The starting design is an antibody Fv modelled against a Cro/CI family transcriptional regulator.

Target: MDLRTYLDAERGRLVKLAAAIGAHASDLSAWANKKRPVPIPFGWPIERETDGQVRRVDLFSADVIPDIWPELAQRKETA

Starting design: VH: QVQLPESGPRLVKPSETLSLTCSVSGEFSIYSHDSFTWIRQHPGKGLEWIGNIYSTGSTYYSPSLKTRLTISIDTSKNQFYLRLNSATAADTAVYYCARLVIRFSGTSYSYTYLIVWGQGTTVTVSS VL: DIVMTQSPLSLPVTPGEPASISCRSSQSLLLSNGKNYLDWYLQKPGQSPQLLIYLASNRASGVPDRFSGSGSGTYFTLKISRVEAEDVGVYYCMQRVGNIKTFGQGTKVEIK

The predicted pose of the binder on its target:
């Protein structure tokens, strides 16, 4: 799920997630509102601390995922 | 201009460790993805990828070299390193470092894809 | 491992004429995002390699529009619409699918 949807699903998630990943809540809010891109170092921590509900593929462009996390890259199925 | 000078001993004895340093100008940004790459070129031959390291310390190695290979980074010194243990004559090559930068910008998650190569340094493994 | 095979290995050219280089991979370079993870590099005589084309068809910054890339899956082509003297050197394709990168053997382009 996208980051904004995750944060809006329960009260207090913004402050809790920001603390858990070592970010300011205002920055996390800006990332969720797409005011600024999520910094790459926060990609895995967000996925980890949301128990996989917000994945790195939900946070970053599909065009760059294979260059940053090649383990997440998937070949196109051949049929 | 190019700010990726490679340095280290140019002559290495067999069985010793080949060690190189790549110095990086500029600073790392949390809004960019930097990957640092070692590539080599044997005399009269084509390019061979050796491995990558990210500014976060994650590494990926060529399977043919991974048992002998360590790539590391010191972000406080803006340097990244190549160590290749148990050198043989087959390791004689020109060694290049390269920096790949993917920079995020704006609210559209725009990406700038840029690669910069060092000038290369020749390492000879010989008794 | 993905094997990259270039053709031709040597390409003599006349300035002003077109040139074409092909690259074949032993496995598909097409990922589920619809992109082909194939780059083209040029190594001019006495120089470090430089990026020409990324993701099969995108020109890198500062690369003249006479260079174009095309292809998908396992077969790719680099074209130079009008060769200039500064275009001489060795051209390499490189795959970057997954953690492991591999280069083609190179195509030496030289003026005849």
């Amino acid at each position: 799920m996208d980051l904004r949807t995750y944060l809006d699903a329960e009260r207090g998630r913004l402050v809790k997630l920001a603390a858990a990943i070592g970010a300011h809540a205002s920055d996390l809010s800006a990332w969720a509102n797409k005011k600024r891109p999520v910094p790459i170092p926060f990609g895995w921590p967000i996925e980890r601390e949301t128990d996989g509900q917000v994945r790195r593929v939900d946070l970053f462009s599909a065009d760059v995922i294979p260059d940053i996390w090649p383990e997440l890259a998937q070949r196109k199925e051949t049929a | 201009q190019v700010q990726l000078p490679e340095s280290g001993p140019r002559l290495v004895k067999p069985s010793e460790t080949l060690s190189l340093t790549c110095s990086v100008s500029g600073e790392f940004s949390i809004y960019s993805h930097d990957s640092f790459t070692w590539i080599r070129q044997h005399p009269g031959k084509g390019l061979e990828w050796i491995g990558n390291i990210y500014s976060t310390g994650s590494t990926y190695y060529s399977p043919s070299l991974k048992t002998r290979l360590t790539i590391s980074i010191d972000t406080s010194k803006n340097q990244f390193y190549l160590r290749l243990n148990s050198a043989t004559a087959a390791d004689t090559a020109v060694y290049y470092c390269a920096r790949l930068v993917i920079r995020f910008s704006g609210t559209s998650y725009s990406y700038t894809y840029l690669i910069v190569w060092g000038q290369g340094t020749t390492v000879t493994v010989s008794s | 491992d993905i094997v990259m095979t270039q053709s031709p290995l040597s390409l003599p050219v006349t300035p002003g004429e077109p040139a074409s280089i092909s690259c074949r991979s032993s496995q598909s370079l097409l990922l589920s995002n619809g992109k082909n993870y194939l780059d083209w590099y040029l190594q001019k005589p006495g120089q470090s390699p430089q990026l020409l084309i990324y993701l099969a068809s995108n020109r890198a910054s500062g690369v003249p529009d006479r260079f174009s890339g095309s292809g998908s899956g396992t077969y790719f082509t680099l074209k130079i619409s009008r060769v200039e003297a500064e275009d001489v050197g060795v051209y390499y394709c490189m795959q970057r699918v997954g953690n492991i990168k591999t280069f083609g053997q190179g195509t030496k382009v030289e003026i005849k």

Numbering runs sequentially along each chain, not by an antibody scheme. All complexes here are computed models, so every binding outcome is a prediction, not a measurement.

Heavy-chain I30, Y31 and F104 cover the target's nonpolar P37–I40 stretch, while heavy-chain H33 lies against target I40 and I68. Heavy-chain I102 and light-chain R96 meet at target D67, and light-chain CDR1 reaches the target's Q74–K76 tail. This design is our first baseline.

## Mutant 1

What does heavy-chain T107Y + light-chain S28Q do to recognition of the target?

Result: Predicted recognition is essentially unchanged.

The tyrosine rests on target K35, which threonine only brushed, while the glutamine trades a hydrogen bond with target R75 for one to K76's backbone. Neither is kept.

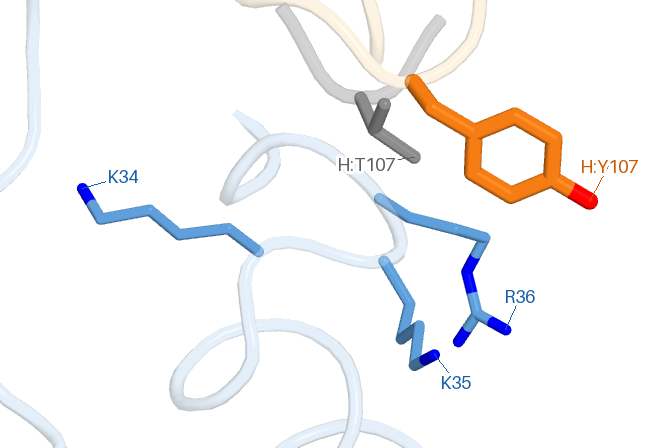
Heavy-chain T107Y beside target K34, K35 and R36, with the old side chain gray, the new orange and the target blue. The close-ups each come from a single predicted structure, whose polar contacts are dashed; the description keeps to bonds found in a majority of the models.

## Mutant 2

Could heavy-chain H33A cost the binder some grip?

Result: No, the modelled grip tightens.

Histidine in CDR1 touched target I40 and I68; alanine reaches only I68. Lost contact cannot explain a gain, but a bulky, polar ring may fit poorly against these isoleucines. H33A joins the baseline.

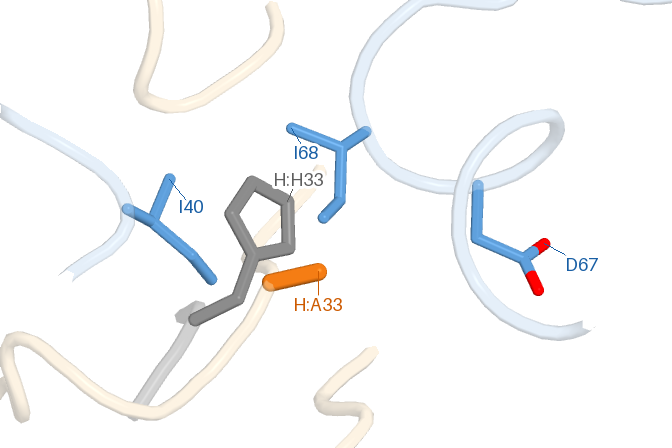
Heavy-chain H33A with target I40, D67 and I68.

## Mutant 3

Is the effect of heavy-chain I102E on affinity positive, negative or null?

Result: Strongly negative, by prediction.

The CDR3 isoleucine lay against target D67, and the mutant has no reliable docking. Glutamate probably puts one negative charge against another. We keep isoleucine.

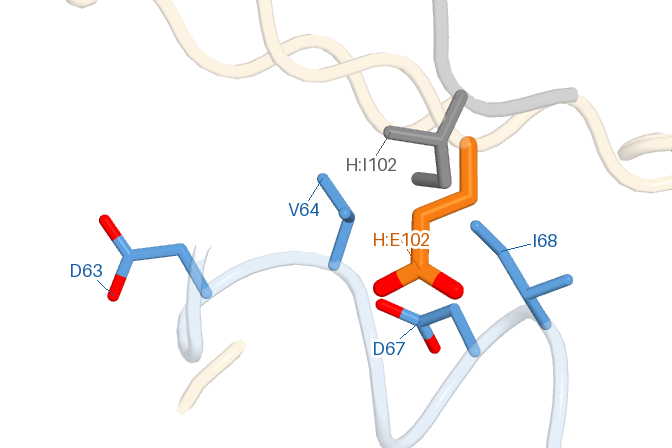
Heavy-chain I102E, overlaid on the earlier pose, with target D63, V64, D67 and I68.

## Mutant 4

If we introduce heavy-chain Y31Q, does binding go down?

Result: Yes, predicted binding drops.

Tyrosine covered target P37 and P39 and hydrogen-bonded to P37's backbone. Glutamine merely grazes them, and heavy-chain I30 loses its backbone bond to target I40. The prolines seem to prefer a flat ring, so tyrosine stays.

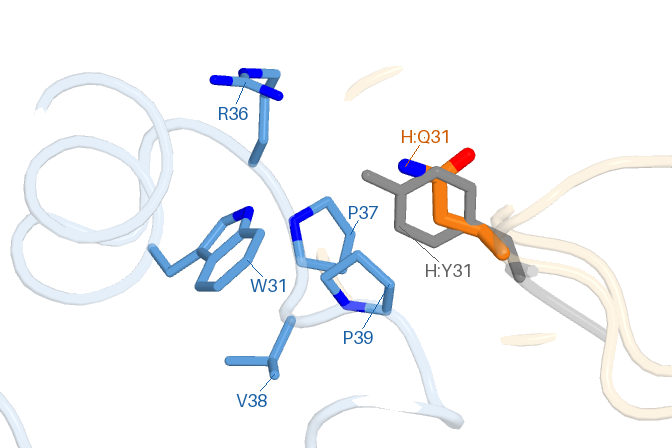
Heavy-chain Y31Q with target W31 and R36–P39.

## Mutant 5

Would light-chain R96Y + G98Y strengthen the grip?

Result: No, the predicted grip is far weaker.

No credible pose emerges. Tyrosine cannot replace R96's salt bridge to target D67, and a ring replacing glycine may crowd target P70. Either could be responsible, and both are dropped.

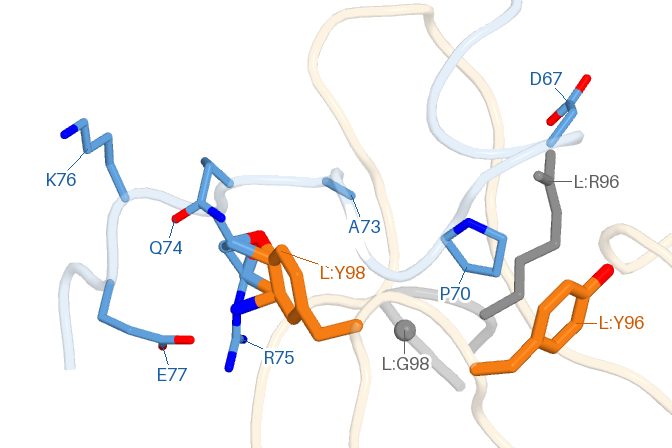
Light-chain R96Y + G98Y with target D67, P70 and A73–E77.

## Mutant 6

Would heavy-chain Y31F + light-chain L30V help or hurt the interaction?

Result: Hurt, according to the model.

Valine preserves leucine's contacts with target K76. Phenylalanine, lacking a hydroxyl, loses the bond to target P37 and sits on P39 and P41 instead, making it the likelier cause. The baseline stands.

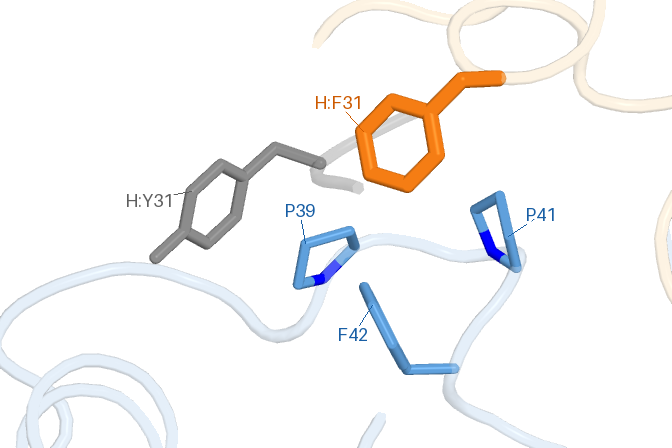
Heavy-chain Y31F with target P39, P41 and F42, the old binder overlaid on the new pose.

## Mutant 7

How does heavy-chain T56Y + light-chain L30I affect recognition?

Result: Recognition looks much the same in the model.

Threonine in CDR2 touched target W69; tyrosine hydrogen-bonds there through backbone and reaches I40 and P41. Isoleucine still holds target K76, but light-chain K35 leaves target D63. With no net benefit, neither is kept.

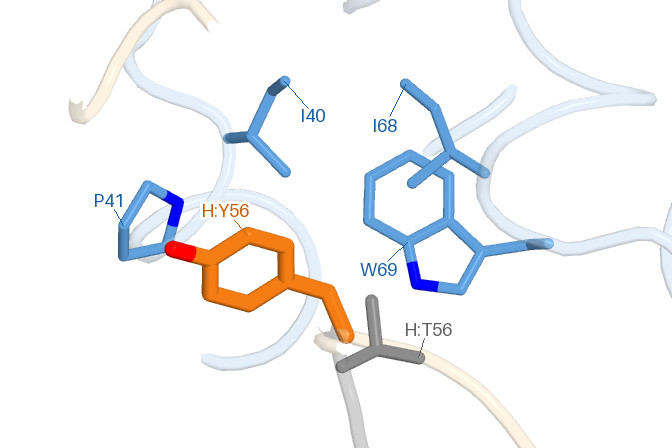
Heavy-chain T56Y with target I40, P41, I68 and W69.

## Mutant 8

Could heavy-chain T56N + light-chain L31A loosen the grip?

Result: No, the computed grip becomes much tighter.

Asparagine leaves target W69 and skims P70 and E71. Alanine retains target Q74 but gives up P66 and R75, and neighbouring backbone bonds to the tail disappear. Meanwhile heavy-chain Y31, L100 and I102 gain target V38, D67 and V64, respectively.

Releasing the tail may let the heavy chain settle closer, though we cannot credit either mutation alone. Both enter the baseline.

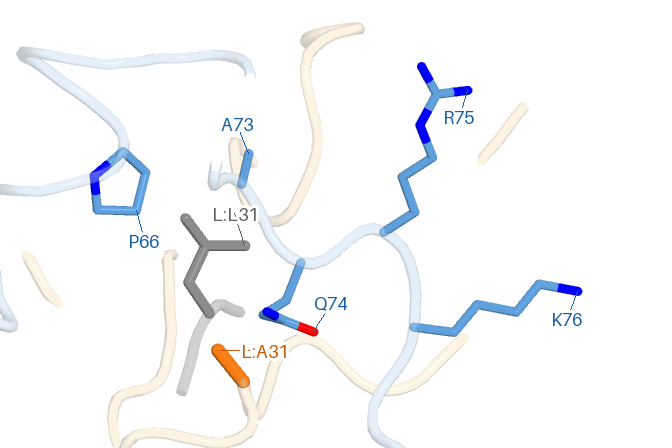
Light-chain L31A with target P66 and A73–K76.

## Mutant 9

Is heavy-chain F36Y + S58I positive, negative or null for affinity?

Result: The prediction is strongly negative.

Heavy-chain F36 had no lasting target contact and S58 only brushed target P70, so contacts do not explain why the docking becomes uncertain. An added hydroxyl at 36 might disturb the antibody's own packing. We discard the pair.

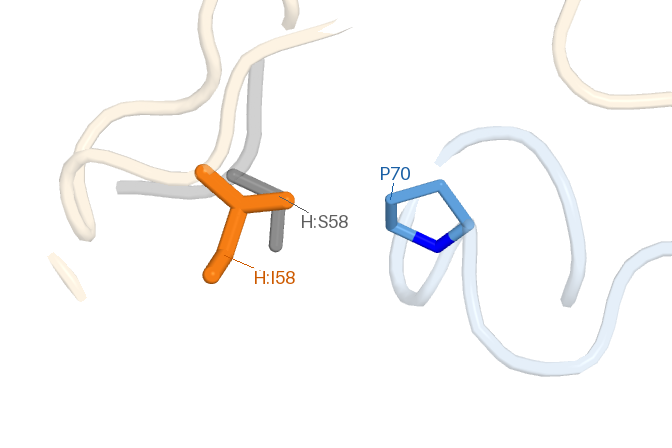
Heavy-chain S58I, overlaid on the earlier pose, with target P70.

## Mutant 10

Does binding fall with heavy-chain S58I + T107S?

Result: No, predicted binding holds steady.

Isoleucine now presses on target P70 and E71, while serine eases off target K34. Since S58I is tolerated here, suspicion for the previous mutant falls on F36Y. The baseline is unchanged.

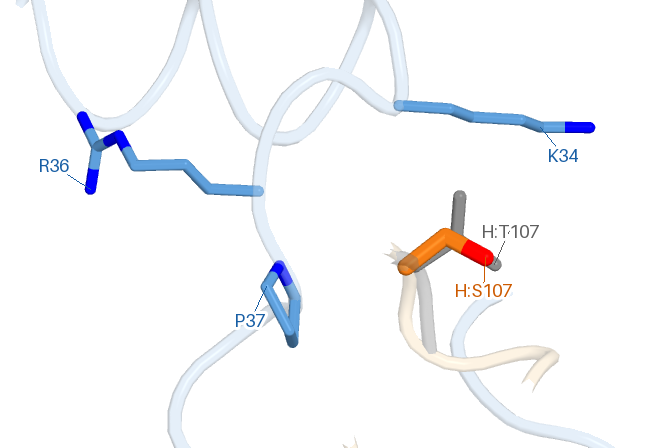
Heavy-chain T107S with target K34, R36 and P37.

## Mutant 11

Would heavy-chain T107S + light-chain L30V strengthen binding?

Result: No, modelled binding stays roughly level.

Serine keeps threonine's contact with target K34, and valine restores contact with target K76. However, heavy-chain Y109 leaves target D58 and light-chain K35 leaves target D63. Gains and losses may cancel, and the pair is set aside.

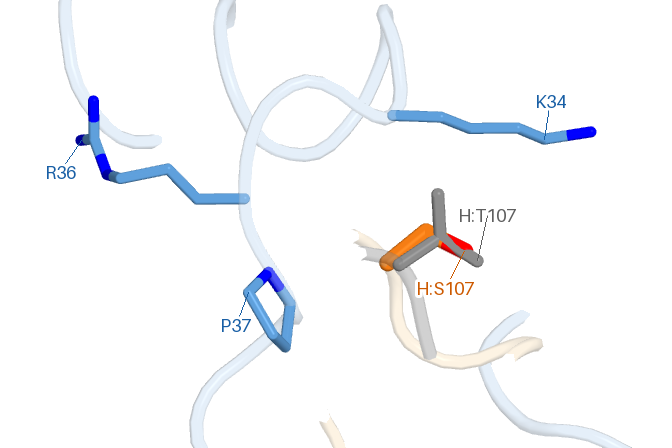
Heavy-chain T107S near target K34, R36 and P37.

## Mutant 12

Would heavy-chain S108T + light-chain R96M help or hurt?

Result: It is predicted to hurt badly.

The serine touched target F60 and hydrogen-bonded to the backbones of V38 and S61, a niche where an extra methyl may not fit. Methionine cannot form the salt bridge to target D67. No dependable pose remains to separate these explanations, and neither mutation is kept.

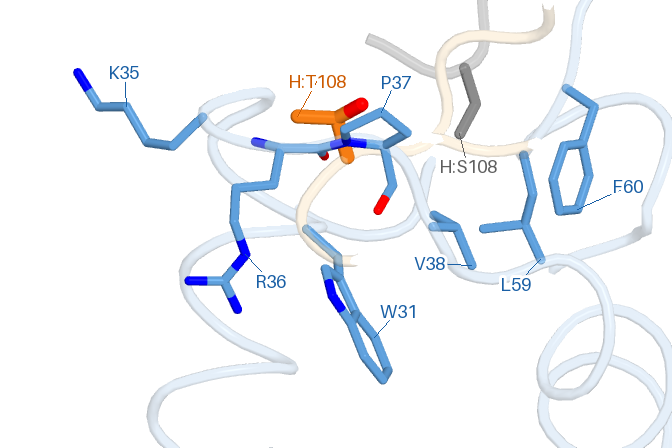
Heavy-chain S108T, overlaid on the earlier pose, with target W31, K35–V38, L59 and F60.

## Mutant 13

What happens to recognition with heavy-chain I30Q + L100Y?

Result: Predicted recognition suffers greatly.

Glutamine keeps isoleucine's contacts with target P39–P41. Tyrosine loses leucine's contact with target D67, and heavy-chain T107 and S108 lose their hold on target K34, V38 and F60. The larger ring may displace CDR3. We retain the baseline.

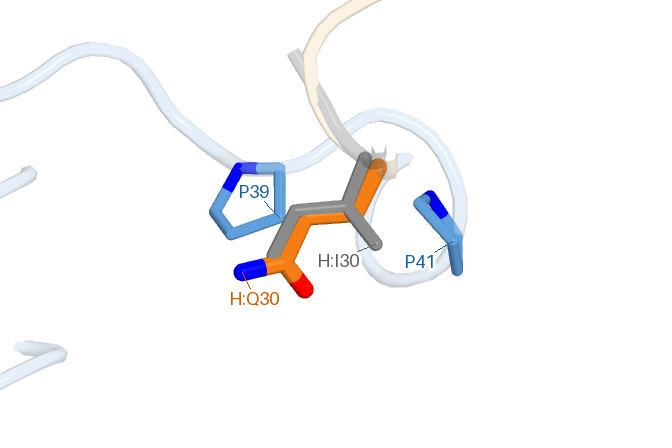
Heavy-chain I30Q with target P39 and P41.

## Mutant 14

Could heavy-chain Y54F + S105A cost the binder grip?

Result: Yes, the predicted grip loosens sharply.

The tyrosine lay against target D67 and P70, and the serine grazed target P37. Each mutation removes only a hydroxyl, yet the model finds no convincing pose. The old contacts do not explain this. Both hydroxyls stay.

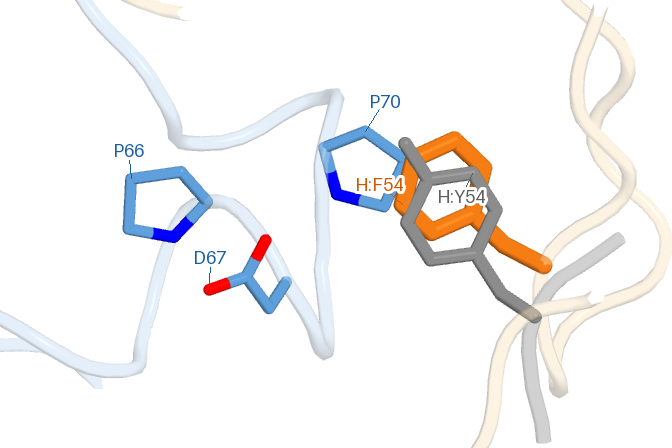
Heavy-chain Y54F with target P66, D67 and P70.

## Mutant 15

Is the effect of heavy-chain S108A + Y111R positive, negative or null?

Result: Strongly negative for computed affinity.

Alanine loses serine's contacts with target V38, F60 and S61. Arginine gains a salt bridge to target D67 but gives up tyrosine's packing on S61 and D63. The new charge pair apparently cannot repay these losses, and both mutations are dropped.

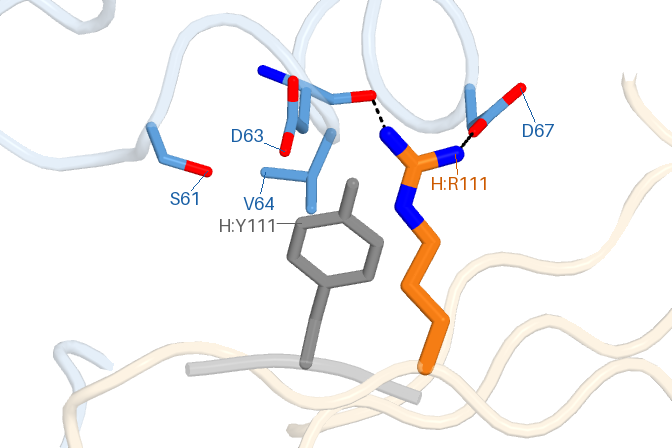
Heavy-chain Y111R with target S61, D63, V64 and D67.

## Mutant 16

If we introduce heavy-chain R103H + T107S, does binding go down?

Result: No, predicted binding goes up.

Neither arginine nor histidine steadily touches the target, and serine keeps target K34, so contacts do not explain the gain. T107S gave no benefit in earlier pairs, which hints at R103H, perhaps through loop shape. Both join the baseline.

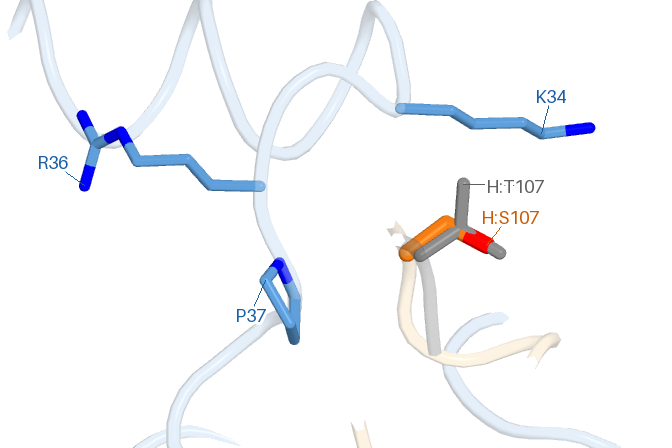
Heavy-chain T107S alongside target K34, R36 and P37.

## What the target wants

The best design combines heavy-chain H33A + T56N + R103H + T107S with light-chain L31A. Its interface is confidently modelled, and its predicted binding is far better than at the start.

Final design: VH: QVQLPESGPRLVKPSETLSLTCSVSGEFSIYSADSFTWIRQHPGKGLEWIGNIYSNGSTYYSPSLKTRLTISIDTSKNQFYLRLNSATAADTAVYYCARLVIHFSGSSYSYTYLIVWGQGTTVTVSS VL: DIVMTQSPLSLPVTPGEPASISCRSSQSLLASNGKNYLDWYLQKPGQSPQLLIYLASNRASGVPDRFSGSGSGTYFTLKISRVEAEDVGVYYCMQRVGNIKTFGQGTKVEIK

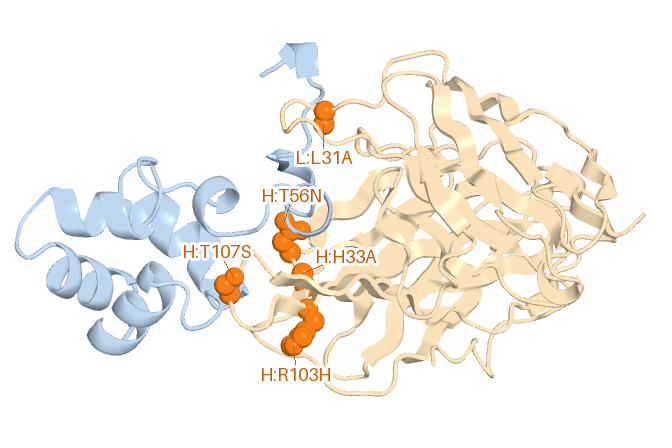
The final complex, target pale blue and binder pale orange, with mutated side chains as orange spheres.

The predictions favor aromatic cover for the target's P37–I40 stretch, from heavy-chain Y31 and F104, and a small residue at heavy-chain 33 against target I68. Around target D63, V64 and D67, they favor aliphatic heavy-chain L100 and I102, tyrosines at heavy-chain 54 and 111, and positive light-chain K35 and R96. Heavy-chain S108 supplies a small hydrogen-bonding side chain at target V38, and heavy-chain N56 ends up hydrogen-bonded to target E71. Several of these preferences rest only on paired mutations or modelled contacts.

The models argue against an acid beside target D67 or glutamine at heavy-chain 31 and, less certainly, against extra bulk at heavy-chain 36, 100 or 108. Extra contact with the target's Q74–K76 tail brings no evident predicted reward.